# An antibody Fv against a gammaproteobacterial regulatory protein

The target was a regulatory protein from Gammaproteobacteria, or one domain of it: MILIKIIRGFISTKQSYLMKFRKCSSFETLEKVFERLCEKNSGVASLEISGAYDHRKAELTMKKLYDKVPASVWTFVRE

The starting Fv, numbered sequentially along each chain, was: VH: QVQLVQSGAEVKKPGSSVKVSCKASGYNILDYLIEWVRQAPGQGLEWMGIIVPKYDTTDYNQRFKGRVTITADESTSTAYMELSSLRSEDTAVYYCARYDNRRDSVDELWGQGTLVTVSS VL: DIVMTQTPLSLSVTPGQPASISCRSSQSLFSPNVKNVLHWYLQKPGQSPQLLIYEVSKRFSGVPDRFSGSGSGTDFTLKISRVEAEDVGVYYCMQLLQLPWTFGQGTKLEIK

All structures and outcomes below were predicted by computation, and none was tested experimentally.

## The loops around target Met62, Trp74 and Phe76

The first step was VH Val52Met/VL Val34Ile. VH Val52 had rested against target Ala71 and Trp74, and VL Val34 against target Met62 and Phe76. With these replacements, the predicted association seemed to improve, and both were kept.

Each larger side chain retained its partners and perhaps filled the hydrophobic space better, although their effects could not be separated. VH Ile50 also reached target Ser72, and the VH Asp56 backbone hydrogen-bonded to target Lys68, while VH Asp59 lost its packing against target Ala71.

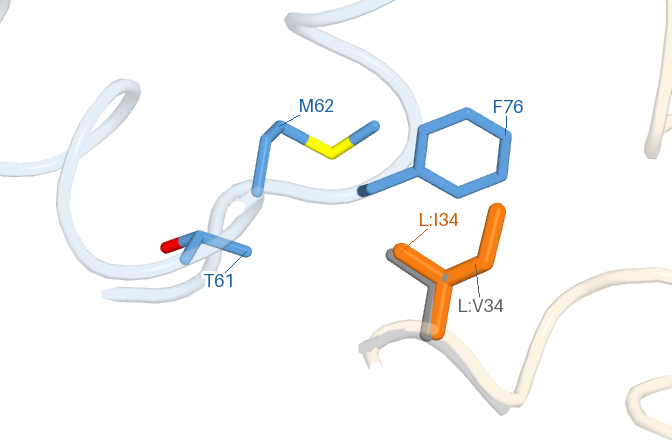
VL Val34Ile is shown with target Thr61, Met62 and Phe76, the old side chain in gray, the new one in orange and the target residues in blue. Here and below, any dashes link polar atoms that lie close in one sampled model; only those that persist from model to model count as bonds in the text.

Next came VL Asn36Leu/VL Trp101Lys. The asparagine had hydrogen-bonded to the backbone of target Thr75, and the tryptophan had covered target Ser72 and Thr75. Following this step, the Fv was predicted to bind more strongly than the best design so far, and the pair was carried forward.

VL Leu36 lay against target Thr75 and Phe76, whereas VL Lys101 only grazed the threonine. The VH Asp104 backbone gained a hydrogen bond to target Arg78, while VH Asp56 and VH Asn101 lost hydrogen bonds. Leucine plausibly suited the nonpolar phenylalanine ring, but neither replacement was tried alone.

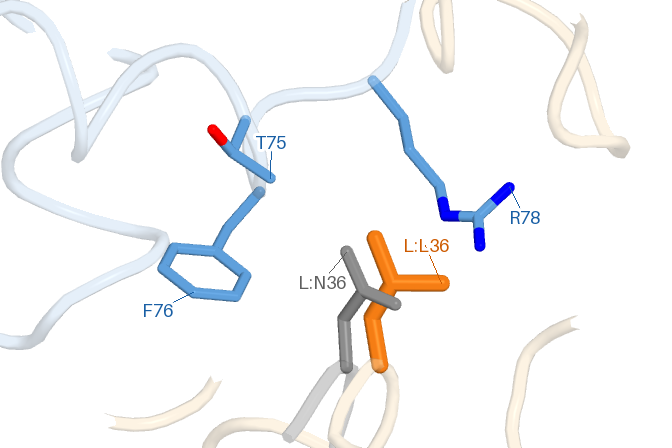
VL Asn36Leu is shown with target Thr75, Phe76 and Arg78.

VL Ile34Tyr/VL Leu96Phe introduced two aromatic rings. The isoleucine had contacted target Met62 and Phe76, and the leucine had brushed target Thr75 and Phe76. With the rings in place, predicted affinity fell sharply, and both were discarded.

VL Phe96 made fuller contact with its partners, but VL Tyr34 lost target Met62, and VH Ile50 lost target Ser72. The space around target Phe76 may have been too tight for this much bulk.

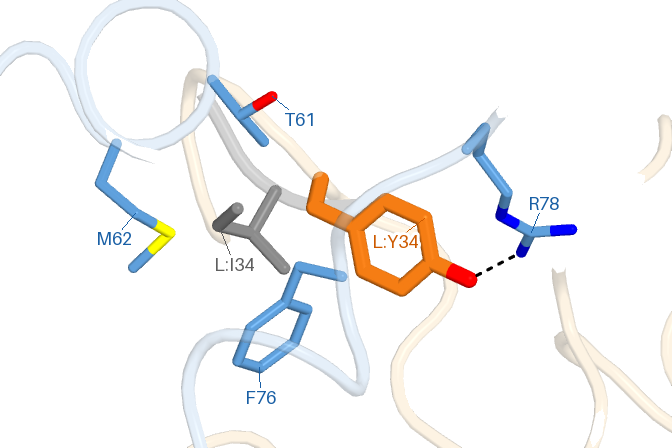
VL Ile34Tyr is shown with target Thr61, Met62, Phe76 and Arg78.

## The VH loops facing target Asp54 and Glu79

In VH Lys54Arg/VH Ser105Phe, the outgoing lysine had formed a salt bridge with target Asp54, and the serine had lightly touched target Arg78. This variant's computed affinity sank far below that of the best design so far, and it was dropped.

Neither new residue held a steady contact, and the Fv shifted on the target. Arginine preserved the charge, but its longer, broader side chain may not have fitted the salt bridge. The phenylalanine could also have disturbed CDR-H3.

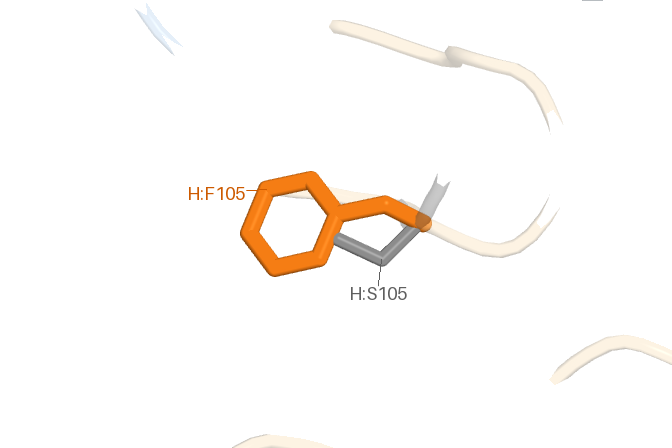
VH Ser105Phe is shown with the old binder laid onto the new pose and no target residue near enough to draw.

VH Asp100Val changed a CDR-H3 residue that had made no lasting contact with the target. With this single replacement, the modelled association seemed to improve, and the valine was retained.

It packed against target Glu79. Neighbouring VH Asn101 gained hydrogen bonds to the backbone of target Phe76 and Glu79, as well as contact with target Val77, although VH Arg102 and VH Asp104 gave up some interactions. Removing a negative charge near the glutamate probably let the loop settle along the end of the target chain.

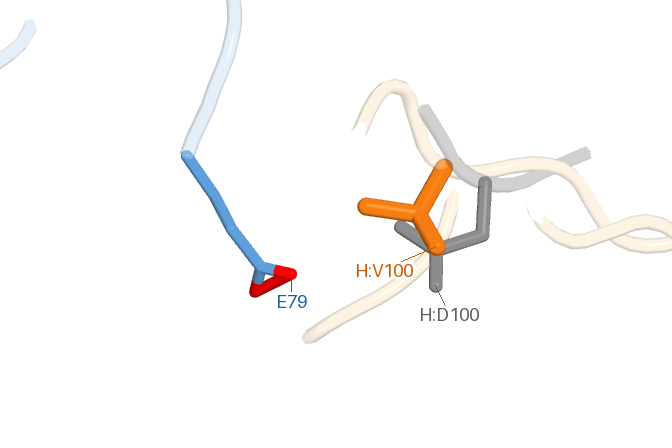
VH Asp100Val is shown with target Glu79.

The next step was VH Thr57Tyr/VH Arg102Tyr. The threonine had sat against target Lys68 and Ala71, and the arginine had formed a salt bridge with target Glu79. Following these replacements, the Fv was predicted to bind much more weakly, and neither was kept.

The variant could not be placed reliably on the target, so its contacts were unknown. Crowding at VH position 57 and loss of the charge pair were both possible causes.

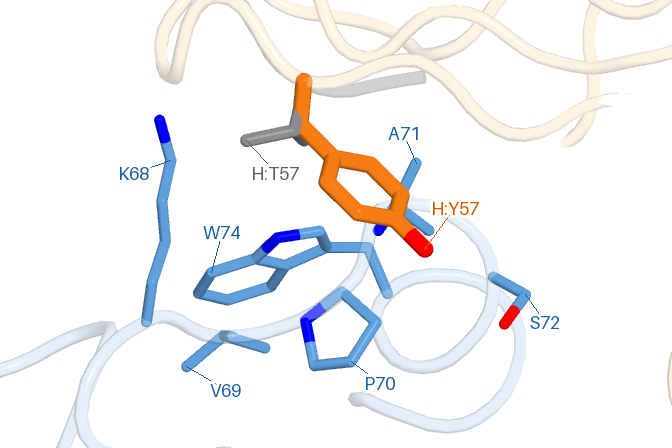
VH Thr57Tyr is laid onto the earlier design's pose, with target Lys68, Val69, Pro70, Ala71, Ser72 and Trp74.

VH Asp104Asn neutralized a residue that by then had no stable target partner. With the amide introduced, predicted affinity held steady, and the aspartate stayed. The asparagine found no partner either, suggesting that charge mattered little at this position.

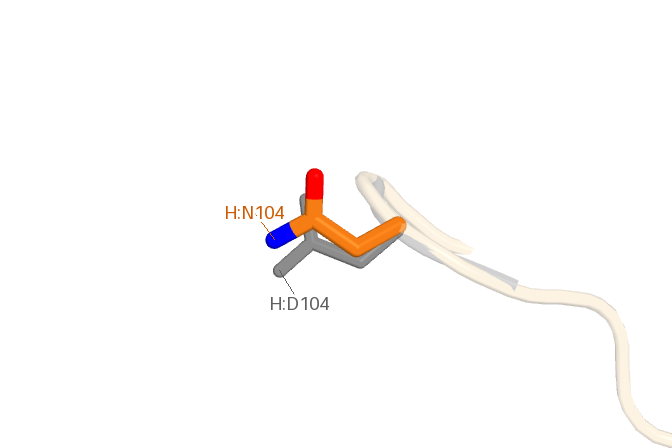
VH Asp104Asn is shown with no target residue near enough to draw.

## CDR-H2 and the VL loops along target residues 61 to 76

In VH Met52Asn/VL Gln98His, the methionine had touched target Ala71 and Trp74, while the glutamine had made no steady contact. The variant's expected affinity rose above that of the best design so far, and both replacements were adopted.

VH Asn52 kept only target Trp74, and VL His98 stayed clear of the target. VH Ile50 now reached target Ala71, while VH Asn101 lost its hydrogen bond to the target Thr75 backbone. A shorter residue at VH position 52 may have made room for the isoleucine, but the contacts did not clearly explain the gain.

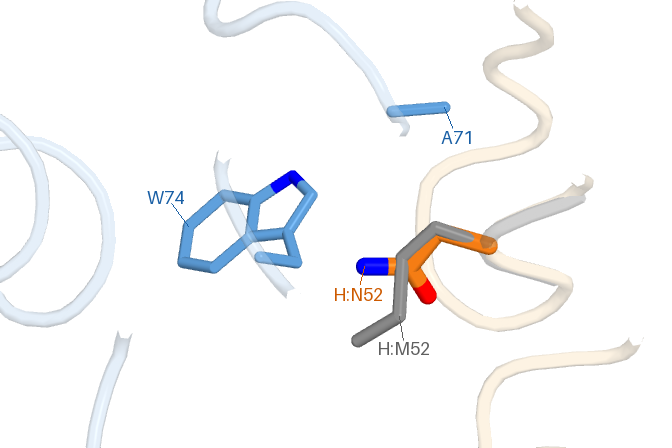
VH Met52Asn is shown with target Ala71 and Trp74.

VH Tyr99Phe/VL Asn33Tyr followed. VH Tyr99 had leaned on target Thr75, and VL Asn33 had both packed against and hydrogen-bonded to target Lys63. With this pair, the predicted association seemed to hold, and the design was left unchanged.

Both new rings preserved the packing. The hydrogen bond to target Lys63 disappeared, but VH Asn101 regained its bond to the target Thr75 backbone, so small gains and losses may have cancelled.

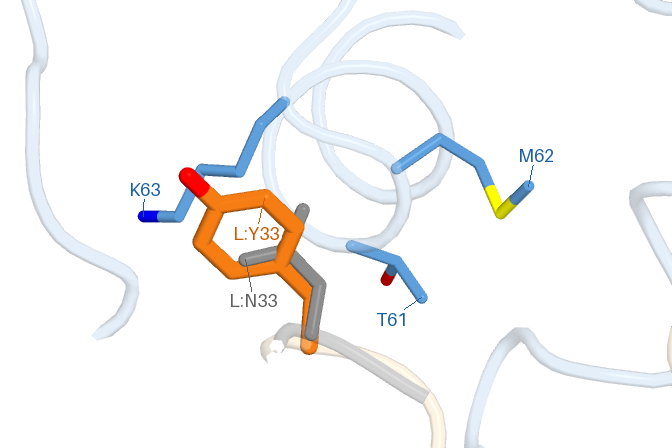
VL Asn33Tyr is shown with target Thr61, Met62 and Lys63.

VH Thr58Gln/VH Asp59Gly altered adjacent CDR-H2 residues. The threonine had skimmed target Ala71. The aspartate had hydrogen-bonded to the backbone of target Ala71 and Ser72 and to the serine side chain, against which it also packed. Following this step, predicted binding was far weaker, and the variant was rejected.

Both new residues merely grazed target Ala71, and VH Ile50 lost target Ser72. A carboxylate can accept hydrogen bonds from backbone amides and a hydroxyl at once. Glycine offered no substitute, which was the likelier cause of the decline.

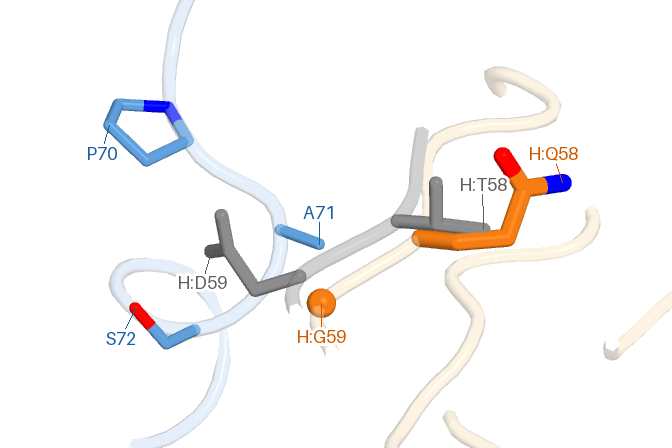
VH Thr58Gln/VH Asp59Gly is shown with target Pro70, Ala71 and Ser72.

VH Thr57Ser/VL Leu36Thr made two side chains smaller. VH Thr57 had contacted target Lys68 and Ala71, and VL Leu36 had contacted target Thr75 and Phe76. With these replacements introduced, computed affinity fell steeply, and neither was retained.

VH Ser57 reached only target Ala71, and VL Thr36 had no steady partner. VH Ile50 also lost both its contacts. New hydrogen bonds from VH Asn101 to target Thr75 and Arg78 apparently could not make up for the missing nonpolar packing.

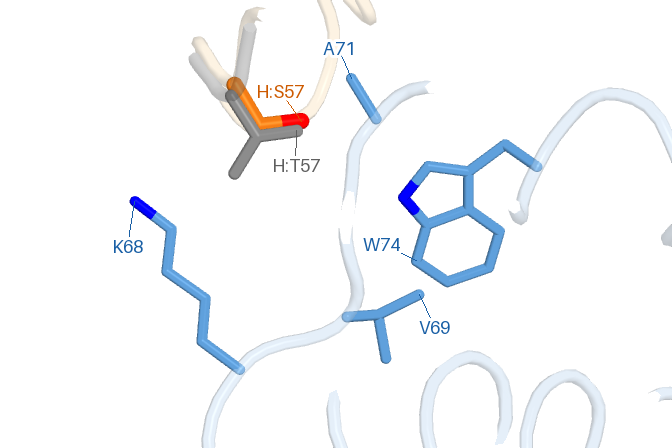
VH Thr57Ser is shown with target Lys68, Val69, Ala71 and Trp74.

VH Asp59Leu exchanged the aspartate bonded to target Ala71 and Ser72 for a nonpolar residue of similar shape. This variant's predicted affinity sank far below that of the best design so far, and the aspartate stayed.

No dependable binding arrangement emerged. Because nothing else had changed, the loss could be assigned to VH position 59, which most likely needed hydrogen-bond acceptors more than bulk.

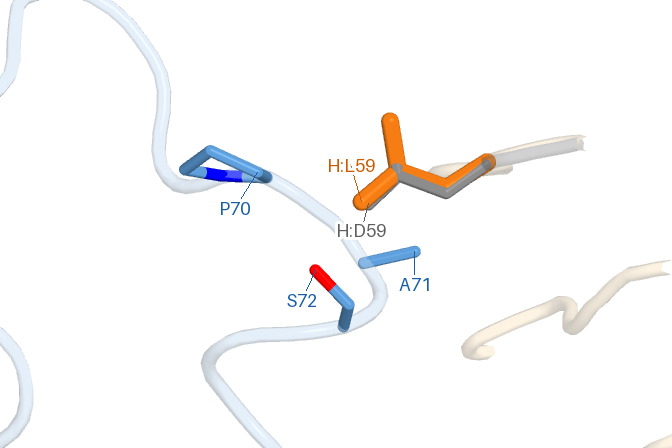
VH Asp59Leu is laid onto the earlier design's pose, with target Pro70, Ala71 and Ser72.

Next was VH Tyr55Arg/VL Asn33Gln. The tyrosine had lain against target Asp54 and Trp74 and hydrogen-bonded to the aspartate, while the asparagine had touched and hydrogen-bonded to target Lys63. With these replacements, the modelled association seemed to deteriorate severely, and both were set aside.

The complex was too uncertain for contacts to be read. Although arginine could in principle pair with target Asp54, it may have been a poor substitute for a rigid ring that served two partners. A contribution from the glutamine could not be excluded.

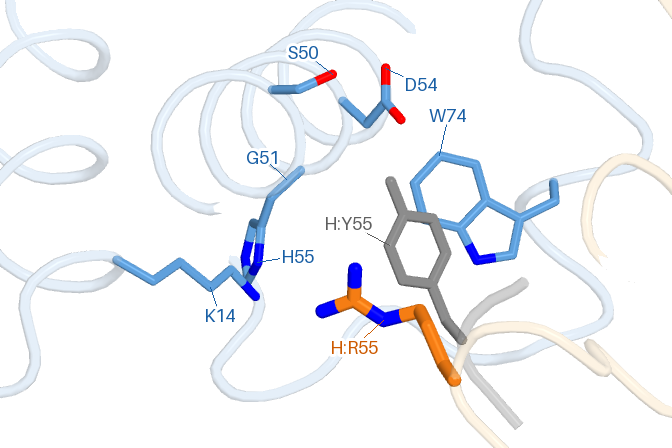
VH Tyr55Arg is laid onto the earlier design's pose, with target Lys14, Ser50, Gly51, Asp54, His55 and Trp74.

VH Asp59Gly/VL Ile34Asp replaced the aspartate bonded to target Ala71 and Ser72 and the isoleucine resting on target Met62 and Phe76. Following this step, the Fv was expected to bind far more weakly, and the pair was discarded.

VH Gly59 scarcely reached target Ala71, and VL Asp34 made no stable contact. VH Ile50, VH Thr57 and VL Asn33 each lost an interaction too. The missing hydrogen bonds and a charge placed beside a hydrophobic patch probably both contributed.

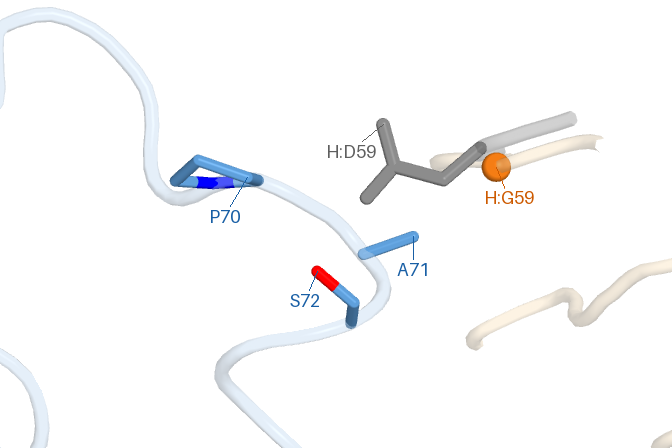
VH Asp59Gly is shown with target Pro70, Ala71 and Ser72.

## The loops around target Thr75

In VH Leu33Val/VH Asp59Leu, the CDR-H1 leucine had covered target Trp74 and Thr75, and the aspartate had held target Ala71 and Ser72. With both replacements introduced, predicted affinity fell greatly, and the variant was dropped.

The Fv had no convincing placement on the target. VH Asp59Leu had done the same alone, so this step revealed little about the valine.

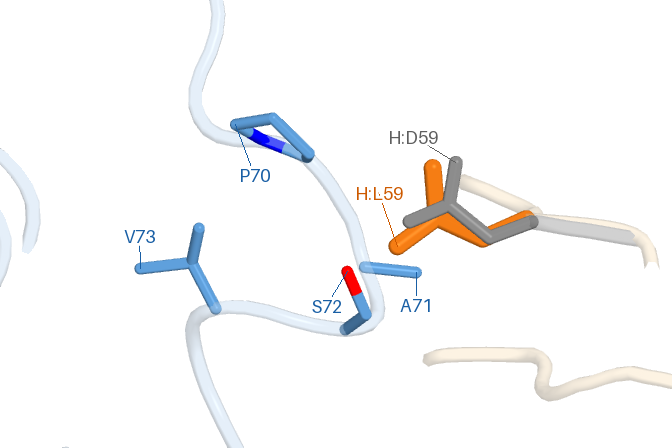
VH Asp59Leu is laid onto the earlier design's pose, with target Pro70, Ala71, Ser72 and Val73.

VH Tyr99Phe/VL Leu97Trp changed the tyrosine against target Thr75 and a leucine at the fringe of target Phe76. The variant's predicted affinity stayed about level with that of the best design so far, and it was not adopted.

VH Phe99 kept its contact, again suggesting that the hydroxyl was dispensable. VL Trp97 spread over target Met62 and Phe76, while VL Asn33 traded its hydrogen bond to target Lys63 for one to the target Thr61 backbone. The contacts did not explain why the added packing brought no gain.

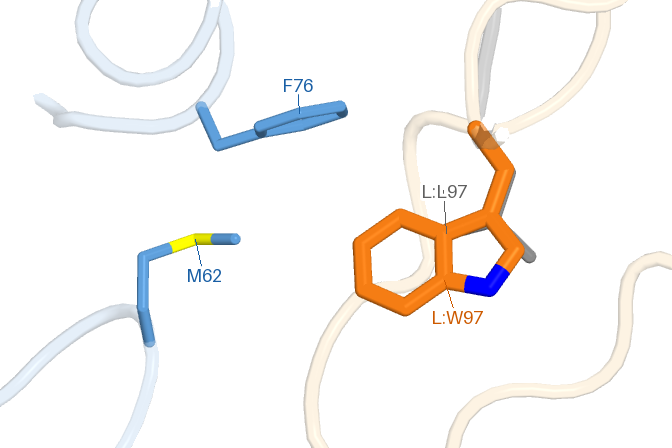
VL Leu97Trp is shown with target Met62 and Phe76.

## The whole interface

The best design overall came from the eighth step and was predicted to bind far more strongly than the starting Fv. It carried VH Val52Asn/VH Asp100Val and VL Val34Ile/VL Asn36Leu/VL Gln98His/VL Trp101Lys.

Its sequence was: VH: QVQLVQSGAEVKKPGSSVKVSCKASGYNILDYLIEWVRQAPGQGLEWMGIINPKYDTTDYNQRFKGRVTITADESTSTAYMELSSLRSEDTAVYYCARYVNRRDSVDELWGQGTLVTVSS VL: DIVMTQTPLSLSVTPGQPASISCRSSQSLFSPNIKLVLHWYLQKPGQSPQLLIYEVSKRFSGVPDRFSGSGSGTDFTLKISRVEAEDVGVYYCMQLLHLPKTFGQGTKLEIK

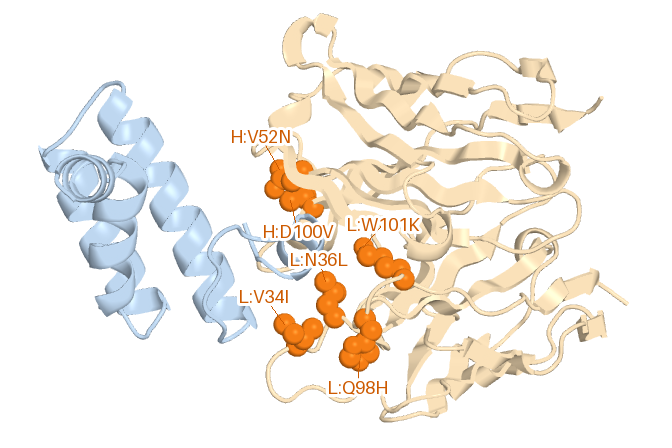
The final complex is shown with the target in pale blue, the binder in pale orange and the side chains that differ from the start as orange spheres.

The predictions most clearly favored aspartate at VH position 59, hydrogen-bonded to target Ala71 and Ser72; every variant with glycine or leucine there fared far worse. They also favored nonpolar valine over aspartate at VH position 100, beside target Glu79, with VH Asn101 bonding to the nearby target backbone.

Paired replacements gave less direct support to the other positions. They favored medium-sized aliphatic residues, VL Ile34 and VL Leu36, over the patch formed by target Met62, Thr75 and Phe76. They also favored keeping the charge of VH Lys54 and the ring of VH Tyr55 at target Asp54, and compact VH Thr57 against target Lys68 and Ala71. VH position 99 accepted either tyrosine or phenylalanine, and VH position 52 could meet target Trp74 with a polar or nonpolar side chain.

With the same caution, the predictions argued against tyrosine or aspartate at VL position 34, threonine at VL position 36, tyrosine or serine at VH position 57, and arginine at VH position 54 or 55. Overall, they favored a binder that preserved the polar contacts of CDR-H2 and covered the hydrophobic patch without crowding it.